# Reshaping an antibody interface on a DUF4031 protein

The target, a DUF4031 domain-containing protein from Pseudomonadota: MTVYVDNEQIQWRGKLWCHMVADTLPELHEFAQKLGLRRSWFQDHGQYWHYDITVSKRNMALALGAVPGDKRTIVTCAKKLKEEN

The starting antibody Fv: VH: DVQLQESGPSLVKPSQTLSLTCSVTGDSISDGYWSWIRKFPGNRLEYMGYVWGDGTAYYNPSLKSRISITRDTSKNQYYLDLNSVTTEDTATYYCANENLEYWGQGTLVTVSA VL: DIVLTQSPATLSVTPGNSVSLSCRASQSVSKKLHWYQQKSHESPRLLIKYAKKLVSGIPSRFSGSGSGTDFTLSINSVETEDFGMYFCQQDYTDLDTFGGGTKLEIK

A model of the two together, with the target as the first chain:
């Protein structure tokens, strides 16, 4: 059971943002709660369900056992999260 | 769930500083960003700026020399200061959470001699 | 600044009829376009986020469409409580902007 984070670092609202996904939605939300992520950072309005996380939260995620994910991994997990929910 | 409430004076004289407080309940302002918006007579809305829980702020360039948005996480409040007001600053002032999903009730501030 | 142009400025409609409200952006805002209703003496109420996503608790007669620069809010079978002001808003950049609004009024 794995949480993946990318390193896209998209500038928005004065912060740099990356994506976080996981193998299942319960695992994703549970990990997000441990990071203190706001639920409003969860994006479920398109085909790629994920959290947007700041670089600061990404660093915390890695320290808590999240793994760097490449674009294919992120996209595949994000689509699977939608399809299973 | 989230409730926001503006407070402050309803009448301010020209050249003075307009100071407002937004009190937040049902959520912590320690994370995320928090906004001020105003609506002028005639229904024109203007985004004024935001502050993150860590103090990082952004200001509308049209206001940048006159505006300050700050917060006090221990009180769960954030603040608007607008310096050197004129009658053109007469508006209803709103505070709102990130993504502007929840708004306060709004407070009308009249700038008049 | 990204300018949002709403049309028409005023739309008179008989309850039961359907309407569409337009919002056009001066440059692409992708899907970061949101719709609000504001009735007299009330705060803005979020109806649609990300162009198309209906907010929980908003009646299903409201829907949104569009992407990029051209966006539409549709109200199927307008009800008497729907009269008021409608605004589009974008948050694609750090400076949010709002449209000038469309007043929906009874014919």
């Amino acid at each position: 059971m794995t949480v993946y984070v990318d390193n896209e670092q998209i500038q928005w609202r004065g912060k740099l943002w990356c994506h976080m996904v996981a193998d299942t939605l319960p695992e994703l939300h549970e990990f997000a709660q441990k990071l203190g992520l706001r639920r409003s950072w969860f994006q479920d309005h398109g085909q790629y369900w994920h959290y947007d996380i700041t670089v600061s939260k990404r660093n915390m995620a890695l320290a808590l056992g999240a793994v760097p994910g490449d674009k294919r991994t992120i996209v595949t997990c994000a689509k699977k999260l939608k399809e299973e929910n | 769930d989230v409730q926001l409430q503006e407070s402050g004076p309803s009448l301010v004289k020209p050249s003075q500083t307009l100071s407002l407080t937004c009190s937040v309940t049902g959520d912590s302002i320690s994370d995320g960003y928090w906004s001020w918006i105003r609506k002028f007579p005639g229904n024109r809305l203007e985004y004024m700026g935001y502050v993150w829980g860590d103090g990082t702020a952004y200001y509308n360039p049209s206001l940048k020399s006159r505006i300050s948005i700050t917060r006090d996480t221990s009180k769960n409040q954030y603040y608007l200061d607008l310096n050197s007001v004129t009658t053109e600053d007469t508006a209803t002032y709103y505070c709102a959470n990130e993504n502007l999903e929840y708004w306060g009730q709004g407070t009308l501030v009249t700038v008049s001699a | 600044d990204i300018v949002l142009t709403q049309s028409p400025a005023t739309l008179s409609v008989t309850p039961g009829n359907s309407v569409s409200l337009s919002c056009r952006a001066s440059q692409s805002v992708s899907k970061k376009l949101h719709w609000y209703q504001q009735k007299s003496h009330e705060s803005p109420r979020l109806l649609i986020k990300y162009a198309k996503k209906l907010v929980s608790g908003i009646p299903s007669r409201f829907s949104g469409s569009g992407s990029g620069t051209d966006f539409t809010l549709s109200i199927n079978s307008v009800e008497t409580e729907d009269f008021g002001m409608y605004f589009c808003q974008q948050d694609y950049t750090d400076l949010d902007t709002f449209g000038g609004g469309t007043k929906l009024e009874i014919k």

The starting design covers two stretches of the target. One includes Trp12, Lys15 and Trp17 on strands, with Arg13 and Gly14 in the loop between them. The other includes Arg38, the helical Ser40 and Trp41, and the loop residues Asp44 and His45. Antibody residues are always marked heavy-chain or light-chain and are numbered sequentially along each chain; all other residues are the target's.

Every structure and every change in binding described here is computed, and none is measured. Each step is compared with the reference, the best design up to that point.

## Around Trp12 and Arg13

What happens with heavy-chain Y33G, which replaces a CDR-H1 tyrosine lying against Trp12 and Arg13?

The replacement is predicted to diminish binding, so the starting design remains the reference. Glycine keeps no steady contact with the target. Heavy-chain Glu98 also loses its salt bridge to Arg38, while light-chain Thr93 loses a hydrogen bond, and light-chain Asp94 a salt bridge, to Arg13. The ring probably both fills space and holds the target in place for its neighbours.

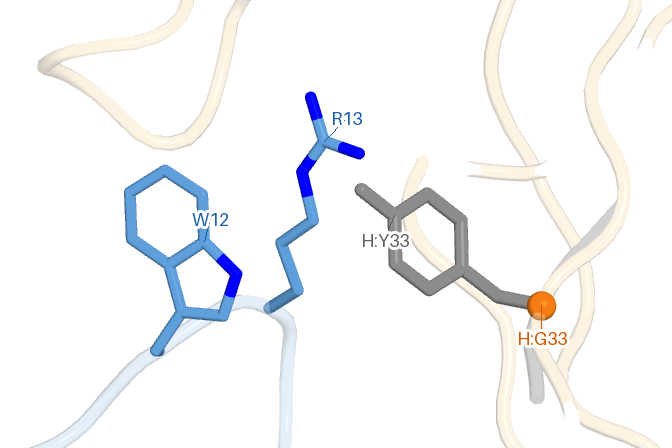
Heavy-chain Y33G beside Trp12 and Arg13, with the old side chain gray, the new one orange and target residues blue. In every panel, a dashed line is a polar contact in that particular model; the text counts only contacts that most of the models share.

What does light-chain K32R/Y92K do, given that Lys32 in CDR-L1 and Tyr92 in CDR-L3 only graze Trp12?

The modelled interaction gets stronger, and both replacements enter the reference. Light-chain Arg32 now rests against Trp12, while light-chain Lys92 still only brushes it. Arginine's flat, charged end suits an indole ring and may explain the gain, but this step cannot separate the two replacements.

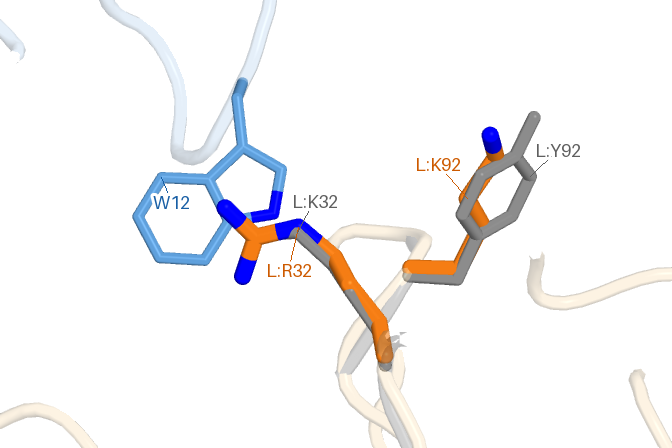
Light-chain K32R/Y92K next to Trp12.

## The CDR-H3 loop

How does heavy-chain E98K with light-chain R32L fare? Heavy-chain Glu98 lies against Arg38, forms a salt bridge with it and hydrogen-bonds to Ser40 and Trp41, while light-chain Arg32 covers Trp12.

The pair scores below the reference and is dropped. Heavy-chain Lys98 keeps only packing against Trp41, light-chain Leu32 has no lasting contact, and heavy-chain Trp52 comes away from Trp41. A positive charge facing Arg38 is a plausible cost, though either replacement could contribute.

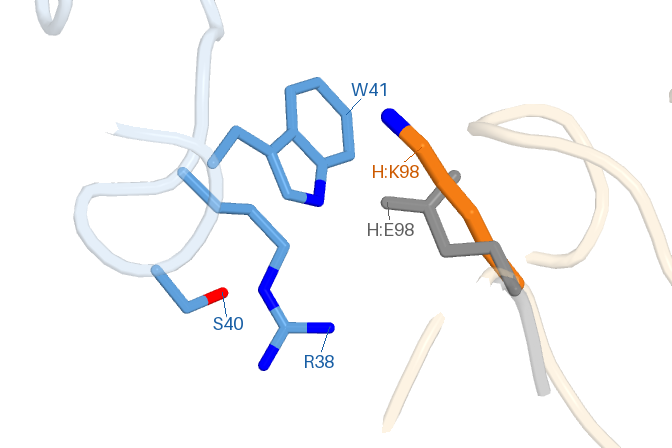
Heavy-chain E98K with Arg38, Ser40 and Trp41.

What about heavy-chain N99H, where the asparagine makes only glancing contact with Trp12 and Ser40?

It is predicted to be harmless but no real help, and the reference keeps its asparagine. The histidine settles against Trp12, as does light-chain Asp91, and light-chain Lys53 gains a hydrogen bond to the Asp44 backbone. There seems to be room for a ring here, but the added contacts bring no clear predicted benefit.

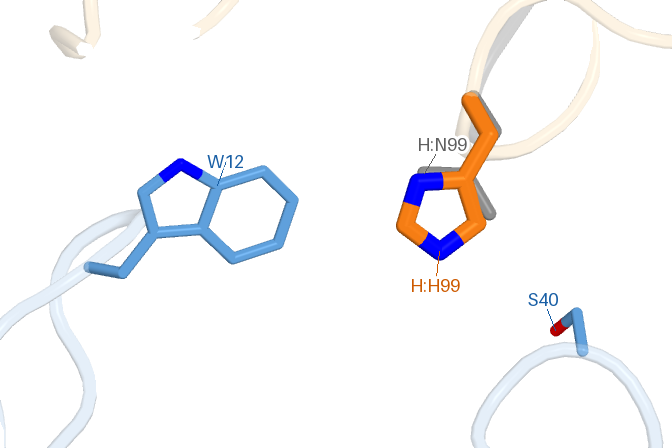
Heavy-chain N99H near Trp12 and Ser40.

## The strands and their connecting loop

What follows from heavy-chain Y33W, which exchanges the tyrosine against Trp12 and Arg13 for a larger ring?

This replacement is predicted to boost binding and is carried forward. Tryptophan keeps both contacts and also reaches Trp17. Heavy-chain Thr56 gains a hydrogen bond to Lys15, and the backbone of light-chain Lys92 gains one to Trp12. Taken with the glycine result, this suggests that the target's tryptophans and arginine favor a broad aromatic surface here.

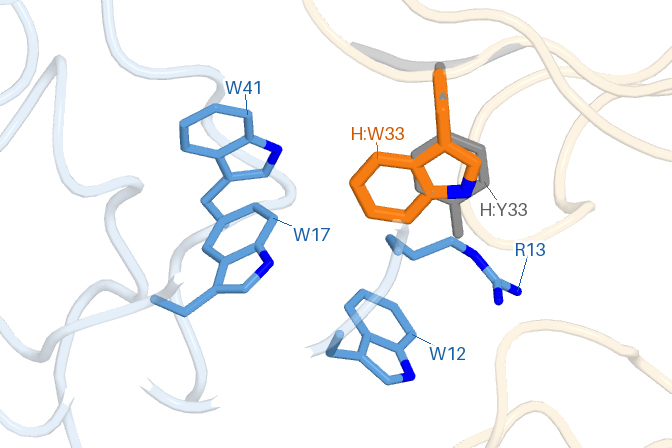
Heavy-chain Y33W among Trp12, Arg13, Trp17 and Trp41.

What is the effect of heavy-chain D54I, at a CDR-H2 aspartate that forms a salt bridge with Lys15?

It is predicted to destabilize the complex severely and is discarded. The variant has no reliable modelled placement on the target, so its contacts cannot be described. Isoleucine cannot pair with a lysine's charge, and losing that pairing is the likely cause.

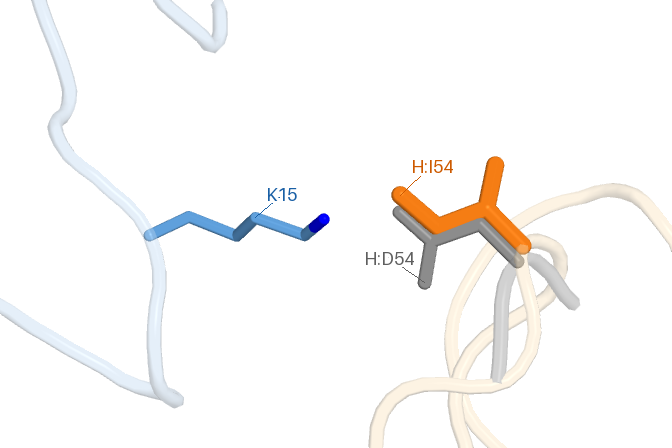
Heavy-chain D54I near Lys15, with the variant laid onto the reference pose.

How does the design respond to heavy-chain Y50H? This CDR-H2 tyrosine leans on Arg13 and hydrogen-bonds to the backbone of Arg13 and Gly14.

The modelled interaction gets weaker, so the tyrosine stays. Histidine keeps the contacts with Arg13 but not the bond to Gly14. Light-chain Asp94 gives up its packing and salt bridge with Arg13 and moves against Trp12, and heavy-chain Asp31 loses a salt bridge to Lys57. The contacts do not reveal which of these shifts, if any, causes the decline.

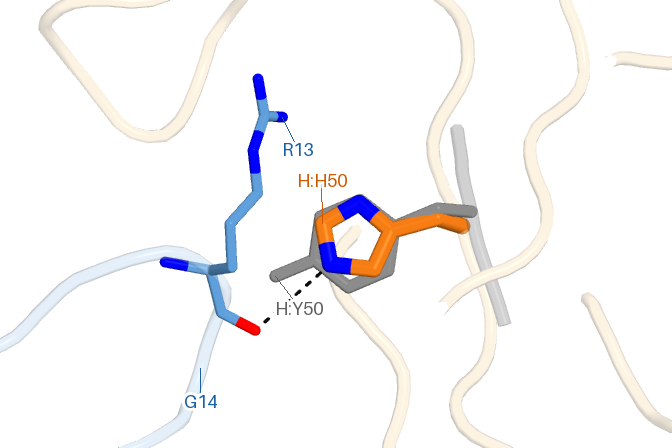
Heavy-chain Y50H beside Arg13 and Gly14.

## Around Arg38 and Trp41

What comes of heavy-chain G32F with light-chain R32F, replacing a CDR-H1 glycine that skims Arg38 and Trp41 and the arginine resting on Trp12?

The variant scores far below the reference and is set aside. Heavy-chain Phe32 does press against Arg38 and Trp41, and heavy-chain Asp31 and Trp52 gain packing against Lys57 and Thr54, respectively. However, light-chain Phe32 makes no steady contact, and the light-chain Asp91 backbone loses its hydrogen bond to Trp12. Bulk in place of glycine may distort the fit, but the light-chain loss could matter too.

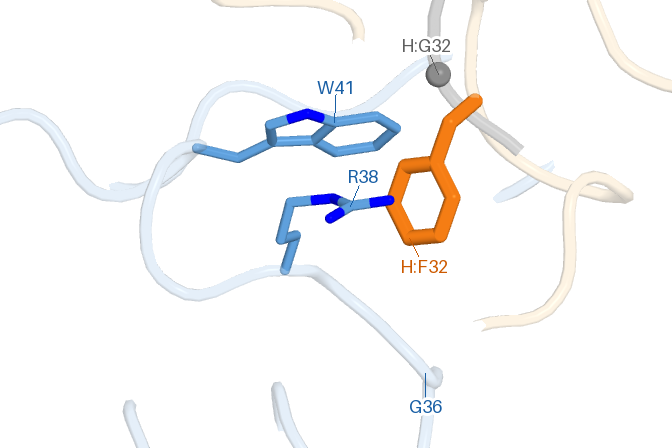
Heavy-chain G32F with Gly36, Arg38 and Trp41.

What happens with heavy-chain E98S and light-chain T93A? The glutamate engages Arg38, Ser40 and Trp41, and the threonine's backbone hydrogen-bonds to Arg13.

Together they are predicted to diminish binding greatly, and neither is kept. Heavy-chain Ser98 has no stable contact, and light-chain Ala93 only skims Trp12 and Arg13. The hydrogen bond from heavy-chain Thr56 to Lys15 and the salt bridge from light-chain Asp94 to Arg13 also disappear. Serine is probably too short, as well as uncharged, to stand in for glutamate, though its share of the loss is unknown.

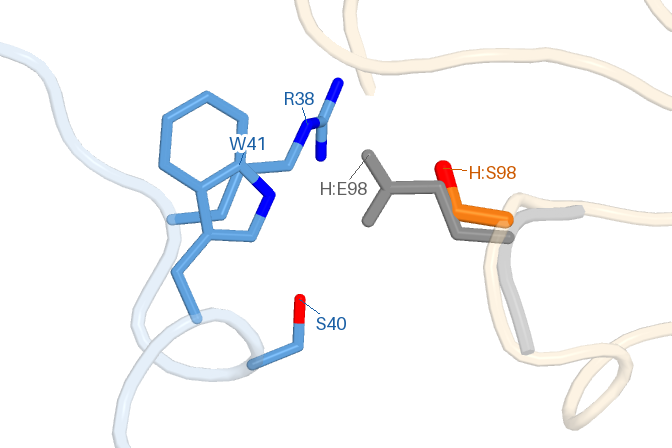
Heavy-chain E98S facing Arg38, Ser40 and Trp41.

And heavy-chain E98Q with light-chain Y50N, which changes that same glutamate along with a CDR-L2 tyrosine lying on His45?

The modelled interaction gets much weaker, leaving the reference unchanged. Light-chain Asn50 still meets His45, but heavy-chain Gln98 retains only packing against Trp41, and heavy-chain Trp52 trades Trp41 for Thr54. Glutamine has nearly the shape of glutamate, so the missing polar contacts point to a need for negative charge. The smaller light-chain residue may also contribute.

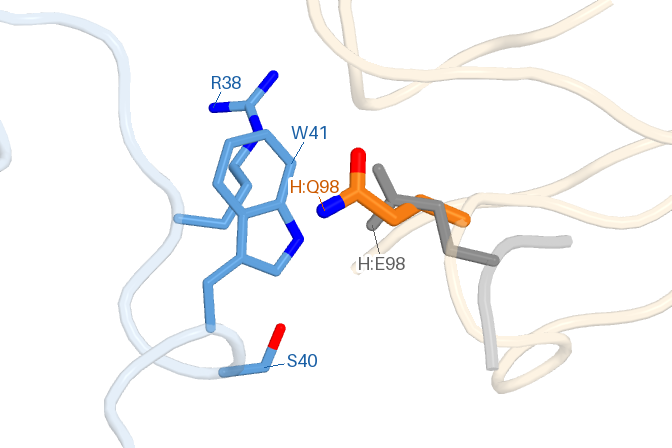
Heavy-chain E98Q alongside Arg38, Ser40 and Trp41.

What does heavy-chain G32E do alone, at the glycine lightly touching Arg38 and Trp41?

It is predicted to be very harmful and is not adopted. The new glutamate packs against Arg38 and forms a salt bridge with it, but heavy-chain Glu98 loses those same contacts. The two acids appear to compete for the arginine. Since the phenylalanine variant also fares badly in the model, this position may need glycine's small size or backbone freedom.

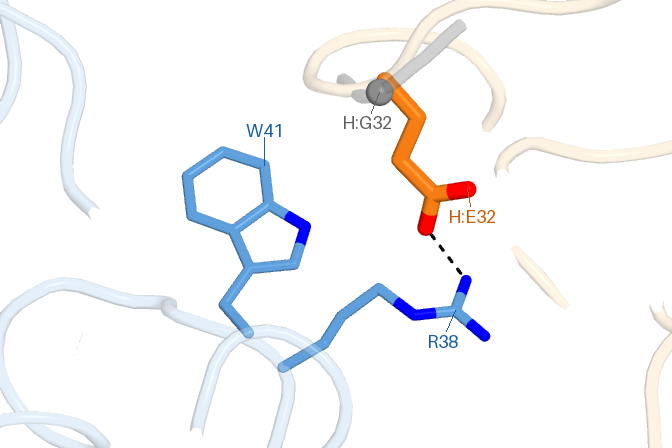
Heavy-chain G32E near Arg38 and Trp41.

How does heavy-chain D31N with light-chain D91S turn out? Heavy-chain Asp31 touches Arg38, hydrogen-bonds to it through its backbone and forms a salt bridge with Lys57. Light-chain Asp91 packs against Trp12, also with a backbone hydrogen bond.

The pair is predicted to destabilize the complex greatly and is rejected. The model cannot place this variant with confidence, so its contacts are unknown. Removing two negative charges opposite a site rich in arginine and lysine may be responsible, but neither replacement is tested alone.

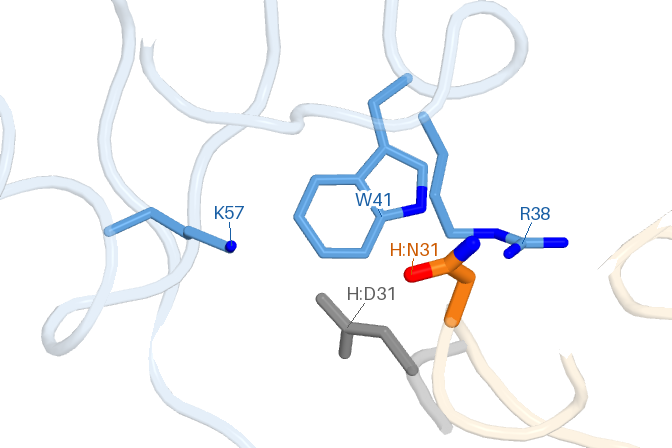
Heavy-chain D31N with Arg38, Trp41 and Lys57, the variant laid onto the reference pose.

## Both chains at Trp12 and Arg13

What results from light-chain R32Y, which swaps the arginine on Trp12 for an aromatic ring?

It scores below the reference, so arginine stays. Like leucine and phenylalanine before it, tyrosine fails to hold a contact with the target. This lone replacement shows that the position matters in the model, perhaps because a long, flexible cation reaches the indole more easily than a rigid ring does.

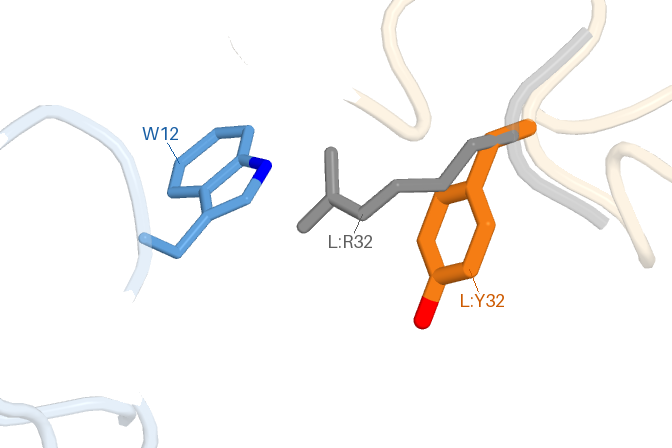
Light-chain R32Y next to Trp12.

What about heavy-chain W33F with light-chain R32D, where the tryptophan spans Trp12, Arg13 and Trp17 and the arginine lies on Trp12?

Predicted binding falls steeply, and the reference stands. Heavy-chain Phe33 keeps Trp12 and Arg13 but no longer reaches Trp17, and light-chain Asp32 is out of steady contact. Also lost are the bonds from heavy-chain Asp31 to Lys57, heavy-chain Thr56 to Lys15 and light-chain Lys92 to Trp12. Both replacements probably cost something, in line with the earlier steps at these positions.

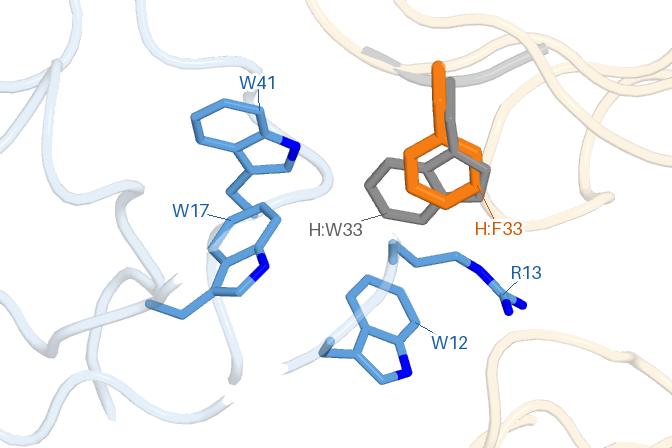
Heavy-chain W33F among Trp12, Arg13, Trp17 and Trp41.

What does heavy-chain Y50N/N99H do? The tyrosine lies on Arg13 and bonds to the backbone of Arg13 and Gly14, while the asparagine just brushes Ser40.

The pair is predicted to stabilize the complex and becomes the reference. Heavy-chain Asn50 keeps the Arg13 contacts, though not the bond to Gly14, and heavy-chain His99 hydrogen-bonds to the Ser40 backbone. Elsewhere in the heavy chain, framework Tyr47 gains a hydrogen bond to Arg13, Trp33 reaches Trp41, and Asp31 moves its salt bridge from Lys57 to Arg38. Heavy-chain Thr56 loses its hydrogen bond to Lys15, and light-chain Arg32 its packing on Trp12.

The small asparagine may let Arg13 settle toward heavy-chain Tyr47. Losing the Gly14 bond cannot alone explain the Y50H result, since it is absent here too. Heavy-chain N99H was neutral in an earlier background and Y50N is never tested alone, so the credit belongs to the pair.

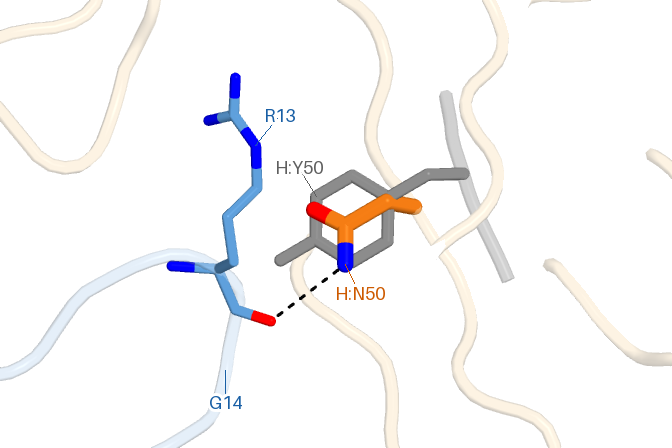
Heavy-chain Y50N beside Arg13 and Gly14.

## The resulting complex

The best design overall carries heavy-chain Y33W/Y50N/N99H and light-chain K32R/Y92K. It scores far above the starting design, with a confidently predicted interface.

Its sequences: VH: DVQLQESGPSLVKPSQTLSLTCSVTGDSISDGWWSWIRKFPGNRLEYMGNVWGDGTAYYNPSLKSRISITRDTSKNQYYLDLNSVTTEDTATYYCANEHLEYWGQGTLVTVSA VL: DIVLTQSPATLSVTPGNSVSLSCRASQSVSKRLHWYQQKSHESPRLLIKYAKKLVSGIPSRFSGSGSGTDFTLSINSVETEDFGMYFCQQDKTDLDTFGGGTKLEIK

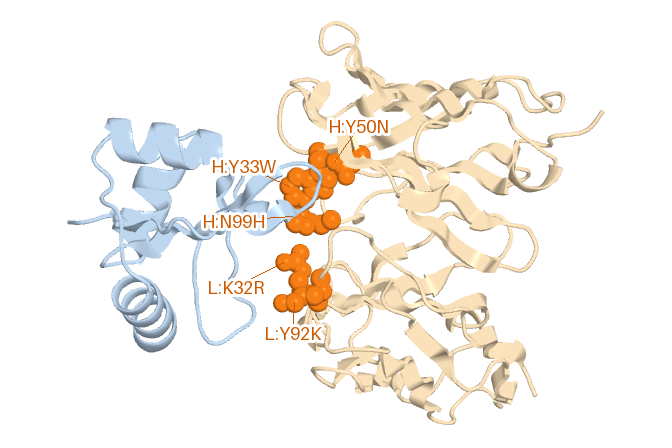
The whole final complex, with the target pale blue, the antibody pale orange and side chains that differ from the start as orange spheres.

## What does this target want from a binder?

The predictions favor broad aromatic surfaces flanked by well-placed acids. Tryptophan at heavy-chain 33 spans Trp12, Arg13, Trp17 and Trp41, while heavy-chain Trp52, never varied, covers Lys15, Trp17, Trp41 and Thr54. Among the acids, heavy-chain Asp54 opposite Lys15 has the most direct support. Heavy-chain Glu98, meeting Arg38, Ser40 and Trp41, also looks important, although it is only changed alongside other residues. Heavy-chain Asp27 and Asp31 add to the pairing with Arg38, light-chain Asp96 pairs with Arg13, and light-chain Asp91 lies against Trp12.

The model also favors heavy-chain Asn50 and His99 together, polar side chains that bond to the target's backbone. At light-chain 32 it prefers arginine to tyrosine, even though the arginine's Trp12 contact does not survive in the final complex.

The changes the predictions disfavor are a smaller residue at heavy-chain 33, a bulky or acidic one in place of heavy-chain Gly32, histidine at heavy-chain 50, and removal of the acids facing Lys15 and Arg38. A new contact is not enough for a predicted gain, especially when it displaces one the binder already has.